Minibinder design against DksA

The site on DksA, an RNA polymerase-binding transcription factor from Micrococcales, poses a problem of mixed chemistry. Its helices set hydrophobic side chains among acids and arginines, so a binder must cover nonpolar surface without stranding a charge. All structures and binding effects described here come from prediction, not laboratory measurement.

Target: MTSTAPDTATLTSRQRSHFRKRLDDDRTETAELIIRLDADVASFHGSRAGSSVDDEHDPEGPTLAFEQSQASAILEQTRVHLSQIDKALERLEAGTFGSCVTCLRPIPVARLEARPYSTQCVACASVAR

Starting 91-residue minibinder: QNDFYSFFSFEQLLEIVRNFNFKNPKTEDKLERFLEKLRSKGFRPEGSDEEKRRDRKYARRLFLATLELLLDDDELDDFYIKLEKAAKENQ

Modelled complex:
């Protein structure tokens, strides 16, 4: 009956591999989304006063039909999400994944299964406004 | 069980949005319009099956990013619980 660490390091090797794979996959898809959104936002900056005739045929324009204001807001939130994933991966390496960064109590497993990038338990997250 | 985000049709997401108790009633309208836009304009009319599958995957990721933008933390937890339940029913 081996205990590897205090109450914050109770994840098995299998659980750790599971959450790392979930976070790695999420990171890859989030990074790809940022690239597509960056391209969409950059295409809006190409417009100039006076002439849409300046050319060009867009070689395919944005791949999803988004409004400019939505694309910028979603891009900003997606960058926040990527930062959250990176922090969760750091916590996996440090052995602190699964403990609340505020109160140090365990984050419920159901919350981690739904949102592996979570860094706070429900109580601490609900205090933030 | 791990393919949580890859199994939702737009119809399932729309039904969850319509039945969810949002704190701000305007949020439901925004999300419904967003999902309908993704369904009608987020896919190319031509393309291989793999390209269409990739576009659907990105559209669902955009929807999830939009949830993160519009919902507060306890709404997000509740929404993801409903998504997880729907994913289990798809299995």
């Amino acid at each position: 009956m081996t205990s590897t660490a205090p109450d914050t390091a109770t994840l098995t090797s299998r659980q750790r591999s599971h959450f790392r794979k979930r976070l790695d996959d999420d990171r890859t898809e989030t990074a790809e989304l940022i690239i597509r959104l960056d391209a969409d936002v950059a295409s809006f900056h190409g417009s100039r006063a006076g002439s849409s005739v300046d050319d060009e045929h867009d070689p395919e324009g944005p791949t999803l039909a988004f409004e400019q204001s939505q694309a910028s807001a979603i891009l900003e939130q997606t960058r926040v999400h990527l930062s959250q994933i990176d922090k969760a991966l750091e916590r996996l390496e440090a052995g602190t994944f699964g403990s609340c960064v505020t109160c140090l109590r365990p984050i419920p497993v159901a919350r981690l299964e739904a949102r592996p990038y979570s860094t706070q338990c429900v109580a601490c997250a609900s205090v933030a406004r | 069980q791990n393919d949580f985000y890859s199994f939702f049709s737009f119809e399932q997401l729309l039904e969850i949005v319509r039945n969810f108790n949002f704190k701000n009633p305007k949020t439901e309208d925004k999300l419904e319009r967003f999902l309908e836009k993704l369904r009608s304009k987020g896919f190319r009319p031509e393309g291989s099956d793999e390209e269409k599958r990739r576009d659907r995957k990105y559209a669902r990721r955009l929807f999830l990013a939009t949830l993160e933008l519009l919902l507060d933390d306890d709404e997000l937890d509740d929404f993801y619980i409903k998504l997880e339940k729907a994913a289990k029913e798809n299995q």

Each variant is made from the running best and compared with it. Mutated residues are the binder's, and the residues they contact are the target's.

1. Lys57 to Arg and Leu62 to Arg, both in helix 4. Lys57 pairs with Glu29, while Leu62 rests on Leu33, Leu37 and Phe66. Predicted affinity falls sharply. The pose shifts, Arg57 has no stable partner, and Arg62 moves to Ile74. A long cation may suit that hydrophobic patch poorly, though the mutations are not separated.

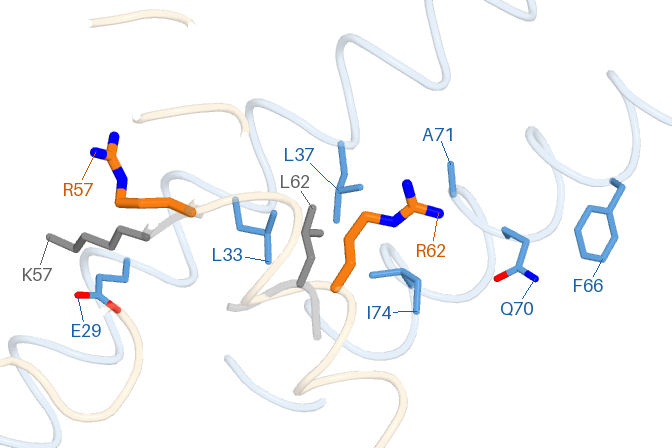
Leu62 to Arg and Lys57 to Arg near the target's Glu29, Leu33 and Ile74, with old side chains gray, new ones orange and target residues blue. Dashes in these pictures mark polar contacts in a single prediction; a bond that most other predictions lack is treated as absent in the text.

2. Lys41 to Leu in helix 3, and Leu62 to Tyr. Lys41 grazes Leu64 and Ala65; Leu62 covers the hydrophobic patch. The prediction: a much worse binder. Leu41 finds no lasting contact, and Tyr62 trades Leu33 for Ile74 in a shifted pose, perhaps because the ring needs more room.

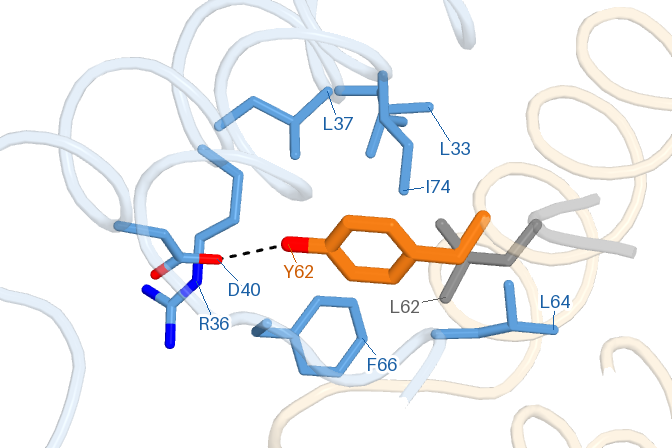
Leu62 to Tyr near the target's Leu33, Leu37, Phe66 and Ile74.

3. Glu68 to Ser in helix 4, and Glu84 to Asn in helix 5. Glu68 lies against Gln77 and hydrogen-bonds to Tyr117; Glu84 brushes Glu113 and Ala114. With both applied, modelled binding weakens. Asn84 remains marginal, while Ser68 keeps Gln77 but loses Tyr117, probably for lack of reach.

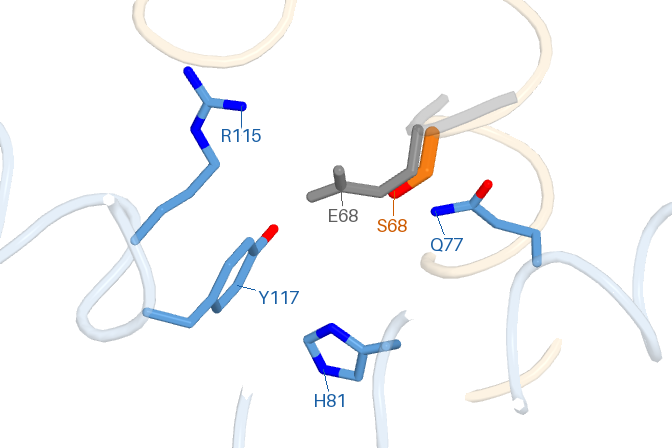
Glu68 to Ser near the target's Gln77 and Tyr117.

4. Asn2 to Ser near the N-terminus, and Asp73 to Glu in helix 5. Asn2 has no regular partner; Asp73 forms salt bridges with Arg111 and Arg115 and touches Ala125. Predicted binding after these mutations: improved. Ser2 only skims Asp25. Glu73 keeps its contacts and adds Ser126 and Arg129, suggesting that the extra methylene helps. This becomes the running best.

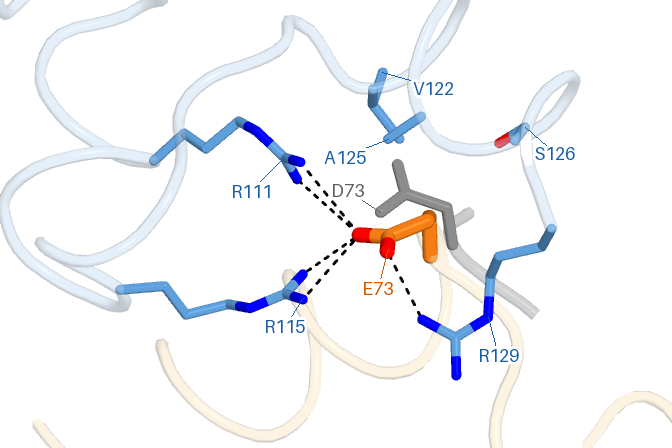
Asp73 to Glu among the target's Arg111, Arg115, Ser126 and Arg129.

5. Pro25 to Glu in helix 3, and Tyr80 to Leu in helix 5. Pro25 is off the interface; Tyr80 lies on Ala114 and Arg115. Compared with the running best, the pair gives about equivalent computed binding and is not kept. Glu25 stays unengaged and Leu80 holds only Arg115, so the ring seems dispensable.

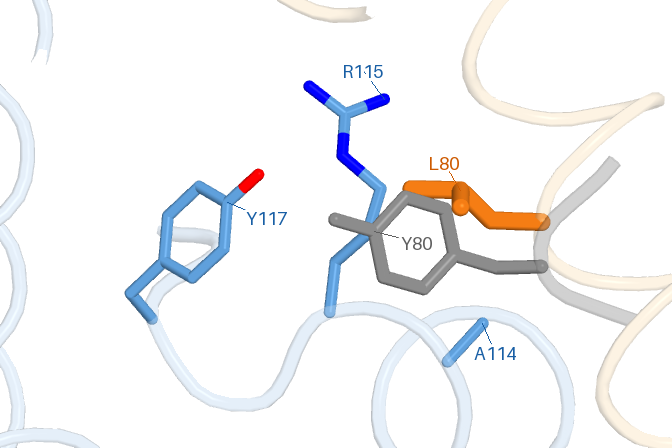
Tyr80 to Leu beside the target's Ala114 and Arg115.

6. Leu38 to Pro in helix 3, and Leu76 to Trp in helix 5. Leu38 has no steady partner; Leu76 leans on Arg115. In the model, this strongly disfavors complex formation. Trp76 adds a hydrogen bond to Ala114's backbone, but the pose moves and binder Arg61 loses target Asp26. Proline may disrupt its helix, or tryptophan may crowd the interface.

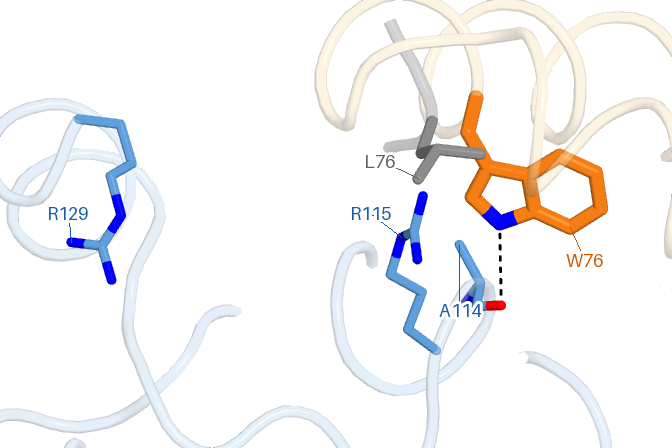
Leu76 to Trp beside the target's Ala114 and Arg115.

7. Tyr58 to His in helix 4, and Leu76 to Val. The old residues pack against Arg36 and Arg115, respectively. Predicted affinity worsens greatly. His58 adds Glu32, Leu33 and a hydrogen bond to Arg36, and Val76 retains Arg115. However, binder Glu73 loses its salt bridge to target Arg111, which may outweigh those gains.

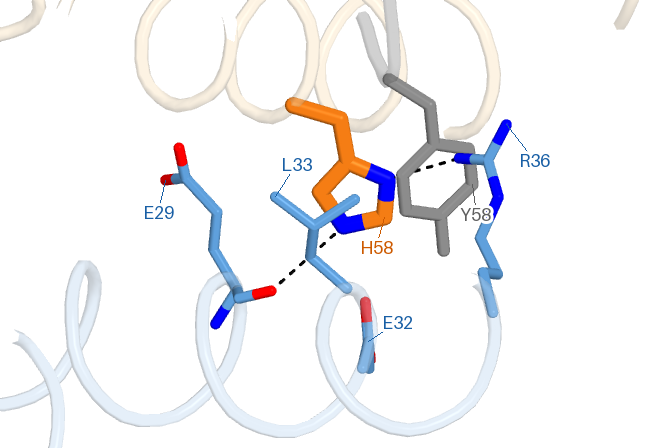
Tyr58 to His near the target's Glu32, Leu33 and Arg36.

8. Phe34 to Val in helix 3, Leu62 to Ile, Glu73 to Thr and Tyr80 to Gly. These residues touch, in order, Phe66, Leu37, the arginine cluster, and Ala114 with Arg115. The computed result: a far worse binder. No reliable pose emerges. Losing a charge and two rings together plausibly removes too much support.

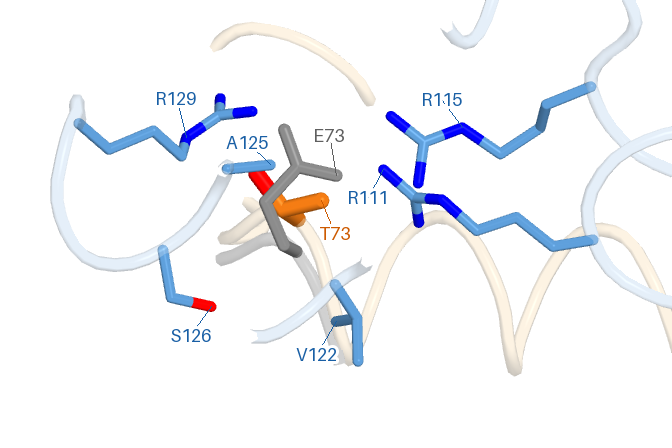
Glu73 to Thr, laid onto the earlier design's pose, near the target's Arg111, Arg115 and Arg129.

9. Phe34 to Leu, and Arg61 to Lys in helix 4. Phe34 meets Phe66; Arg61 pairs with Asp26 and Glu29. When both are applied, binding should persist about unchanged, so the running best stands. Leu34 still reaches Phe66. Lys61 keeps the Asp26 salt bridge and hydrogen-bonds to Thr30 and His81, possibly offsetting the lost Glu29 pairing.

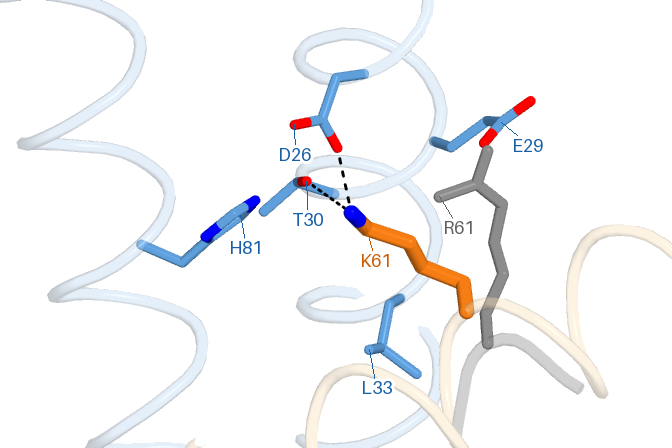
Arg61 to Lys near the target's Asp26, Glu29, Thr30 and His81.

10. Phe34 to Asn and Glu73 to Ile. Phe34 sits on Phe66, and Glu73 bridges Arg111 and Arg115. Predicted binding afterward: greatly reduced. Asn34 merely grazes Gln70, and Ile73 retains only packing against Arg129. Either the lost hydrophobic contact or the lost salt bridges could be responsible.

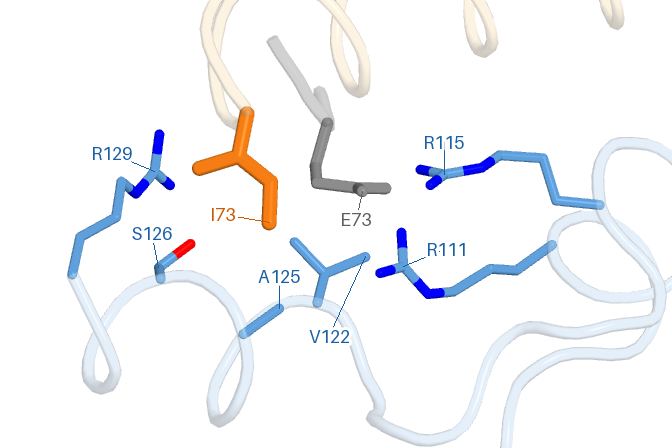
Glu73 to Ile among the target's Arg111, Arg115 and Arg129.

11. Leu62 to Phe and Glu68 to Gln. Leu62 touches Leu37; Glu68 engages Gln77 and Tyr117. Against the running best, these produce far looser modelled binding. The complex cannot be placed with confidence, so contacts offer no explanation; the added bulk and the missing charge are both suspects.

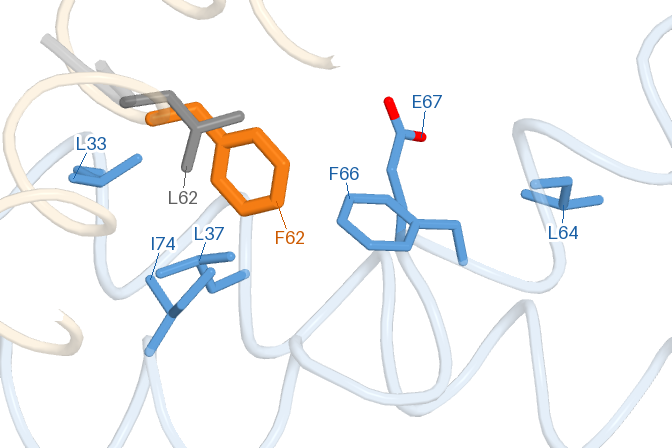
Leu62 to Phe near the target's Leu33, Leu37 and Phe66.

12. Thr66 to Phe and Leu69 to Ile, both in helix 4. Thr66 skims Ile74; Leu69 covers Ala73, Ile74 and Gln77. The prediction is that this favors complex formation, and both mutations are carried forward. The binder's new Phe66 just brushes Gln70, and Ile69 keeps the same partners. Binder Lys57 and Arg60 gain salt bridges to target Glu32 and Glu29, so the benefit may lie in how the helix settles.

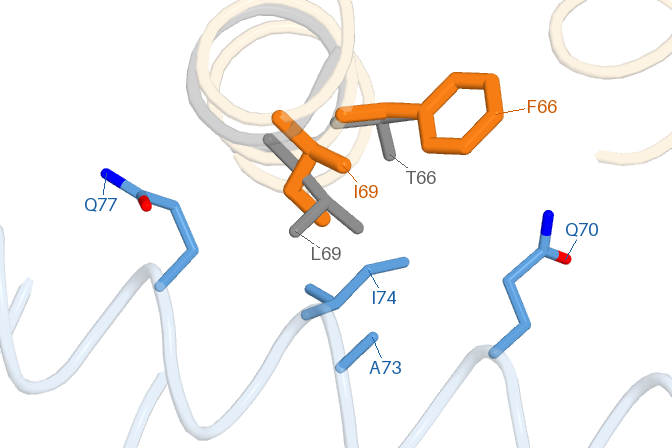
Leu69 to Ile and Thr66 to Phe near the target's Gln70, Ala73, Ile74 and Gln77.

13. Gln1 to Tyr at the N-terminus, and Ala65 to Phe in helix 4. Gln1 is unengaged; Ala65 lightly touches Ile74, Gln77 and Thr78. Predicted affinity declines. Tyr1 makes only glancing contacts, while Phe65 packs against Leu33, Gln77, Thr78 and His81. Both newly gained salt bridges disappear, though binder Lys57 returns to target Glu29, hinting that the ring disturbs its helix's fit.

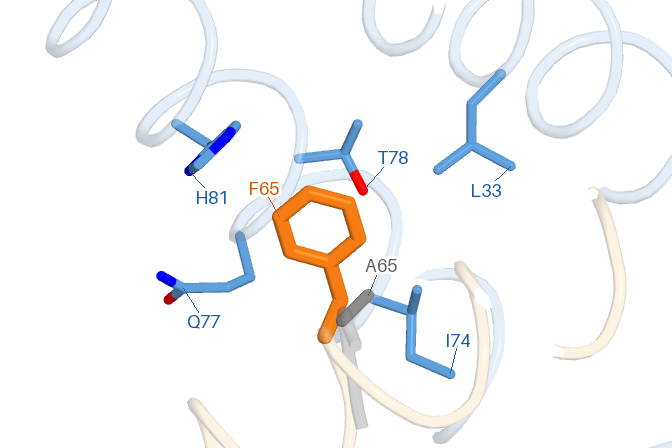
Ala65 to Phe among the target's Leu33, Gln77, Thr78 and His81.

14. Glu73 to Asp and Leu76 to Met. Glu73 now pairs with Arg111, Arg115 and Arg129; Leu76 rests on Arg115. The prediction: a worse binder. Met76 keeps its partner, but Asp73 loses Ser126 and Arg129, and binder Leu71 loses its backbone hydrogen bond to target Arg129. As in variant 4, the longer acid appears to fit better.

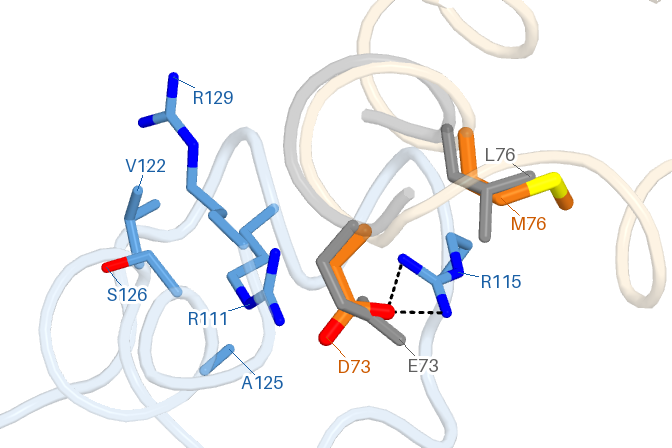
Glu73 to Asp and Leu76 to Met near the target's Arg111, Arg115 and Arg129.

15. Tyr58 to His, Arg61 to Tyr, Leu76 to Val and Tyr80 to Ile. Tyr58 contacts Leu33, Arg36 and Asp40; Arg61 bridges Asp26 and Glu29; the other two flank Arg115. With all four applied, binding is expected to weaken. The pose shifts. His58 loses Asp40, Tyr61 offers Asp26 a hydrogen bond without charge, and Val76 and Ile80 keep their partners. Lost ion pairing is a plausible cost, although His58 and Val76 also fared poorly together earlier.

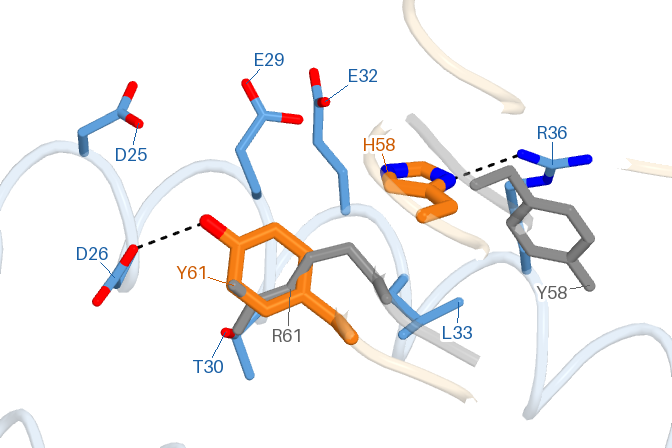
Arg61 to Tyr and Tyr58 to His near the target's Asp26, Glu29 and Arg36.

16. Gln1 to Ser, Lys57 to Arg, Leu62 to Glu and Tyr80 to Met. Gln1 is free, Lys57 contacts Glu29 and Glu32, Leu62 covers Leu33 and Leu37, and Tyr80 meets Ala114 and Arg115. Computed binding: improved, making this the running best. Ser1 stays free, Arg57 keeps both partners, Glu62 retains Leu33, and Met80 retains Arg115. Binder Lys37 gains a salt bridge to target Glu67, while binder Arg61 loses one to target Glu29. The contacts single out no cause, but position 62 evidently need not be hydrophobic.

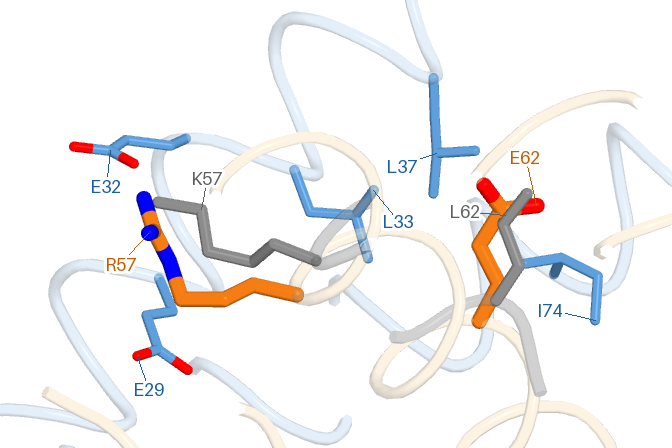
Leu62 to Glu and Lys57 to Arg near the target's Glu29, Glu32 and Leu33.

17. Arg57 to Met, Glu62 to Lys, Glu68 to Leu and, in helix 5, Asp77 to Glu. Arg57 pairs with Glu32, Glu62 touches Leu33, Glu68 binds Arg115, Tyr117 and Arg129, and Asp77 pairs with Arg111. Relative to the running best, predicted binding is far looser. Lys62 gains a salt bridge to Asp40 and Glu77 keeps Arg111, but Met57 loses Glu32 and Leu68 holds only Gln77. The lost polar network probably dominates.

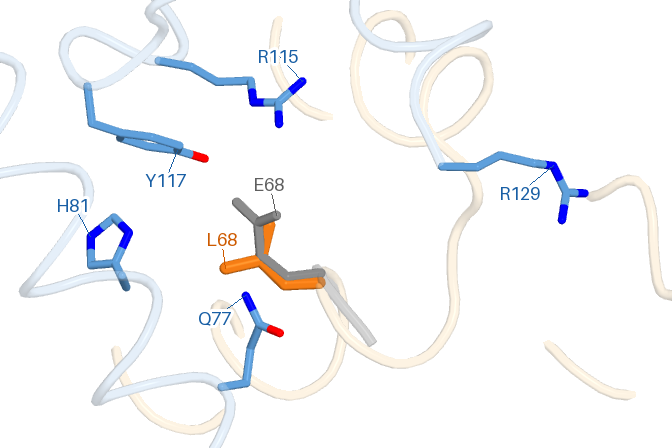
Glu68 to Leu near the target's Gln77, Arg115, Tyr117 and Arg129.

The best design is variant 16, which also carries the mutations of variants 4 and 12. It is predicted to bind far better than the start, with a confidently modelled interface.

Final sequence: SSDFYSFFSFEQLLEIVRNFNFKNPKTEDKLERFLEKLRSKGFRPEGSDEEKRRDRRYARREFLAFLEILLDEDELDDFMIKLEKAAKENQ

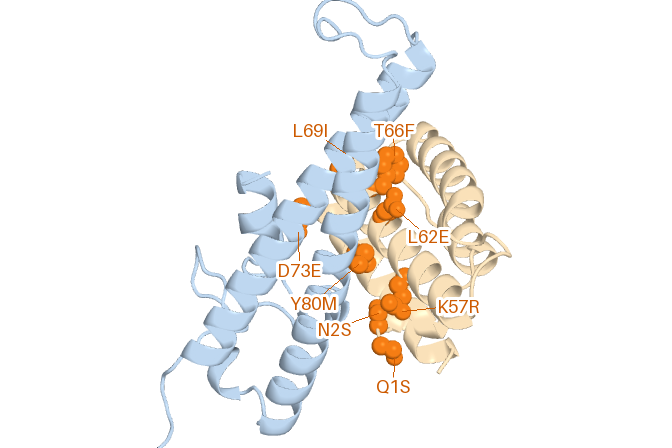
The final complex, with the target pale blue, the binder pale orange and side chains that differ from the start as orange spheres.

The predictions favor acids facing the target's Arg111, Arg115 and Arg129: Glu at binder positions 68 and 73, supported by Asp77. At the other end, they favor Arg or Lys at binder positions 57 and 61, facing target Glu32 and Asp26. Between these charged groups, binder Phe34 and Ile69 cover target Ile74, and binder Tyr58 lies on target Leu33 and Arg36. The binder appears to tolerate Leu at 34 and Leu or Met at 80, while the best designs keep Ala65 and Leu76.

The predictions argue against shortening or neutralizing the binder's acids at 68 and 73, adding rings at 62 or 65, placing a cation at 62, or putting proline in helix 3. Because every variant combines mutations, these remain inferences. Extra contacts at one position repeatedly accompany weaker predicted binding when salt bridges are lost elsewhere.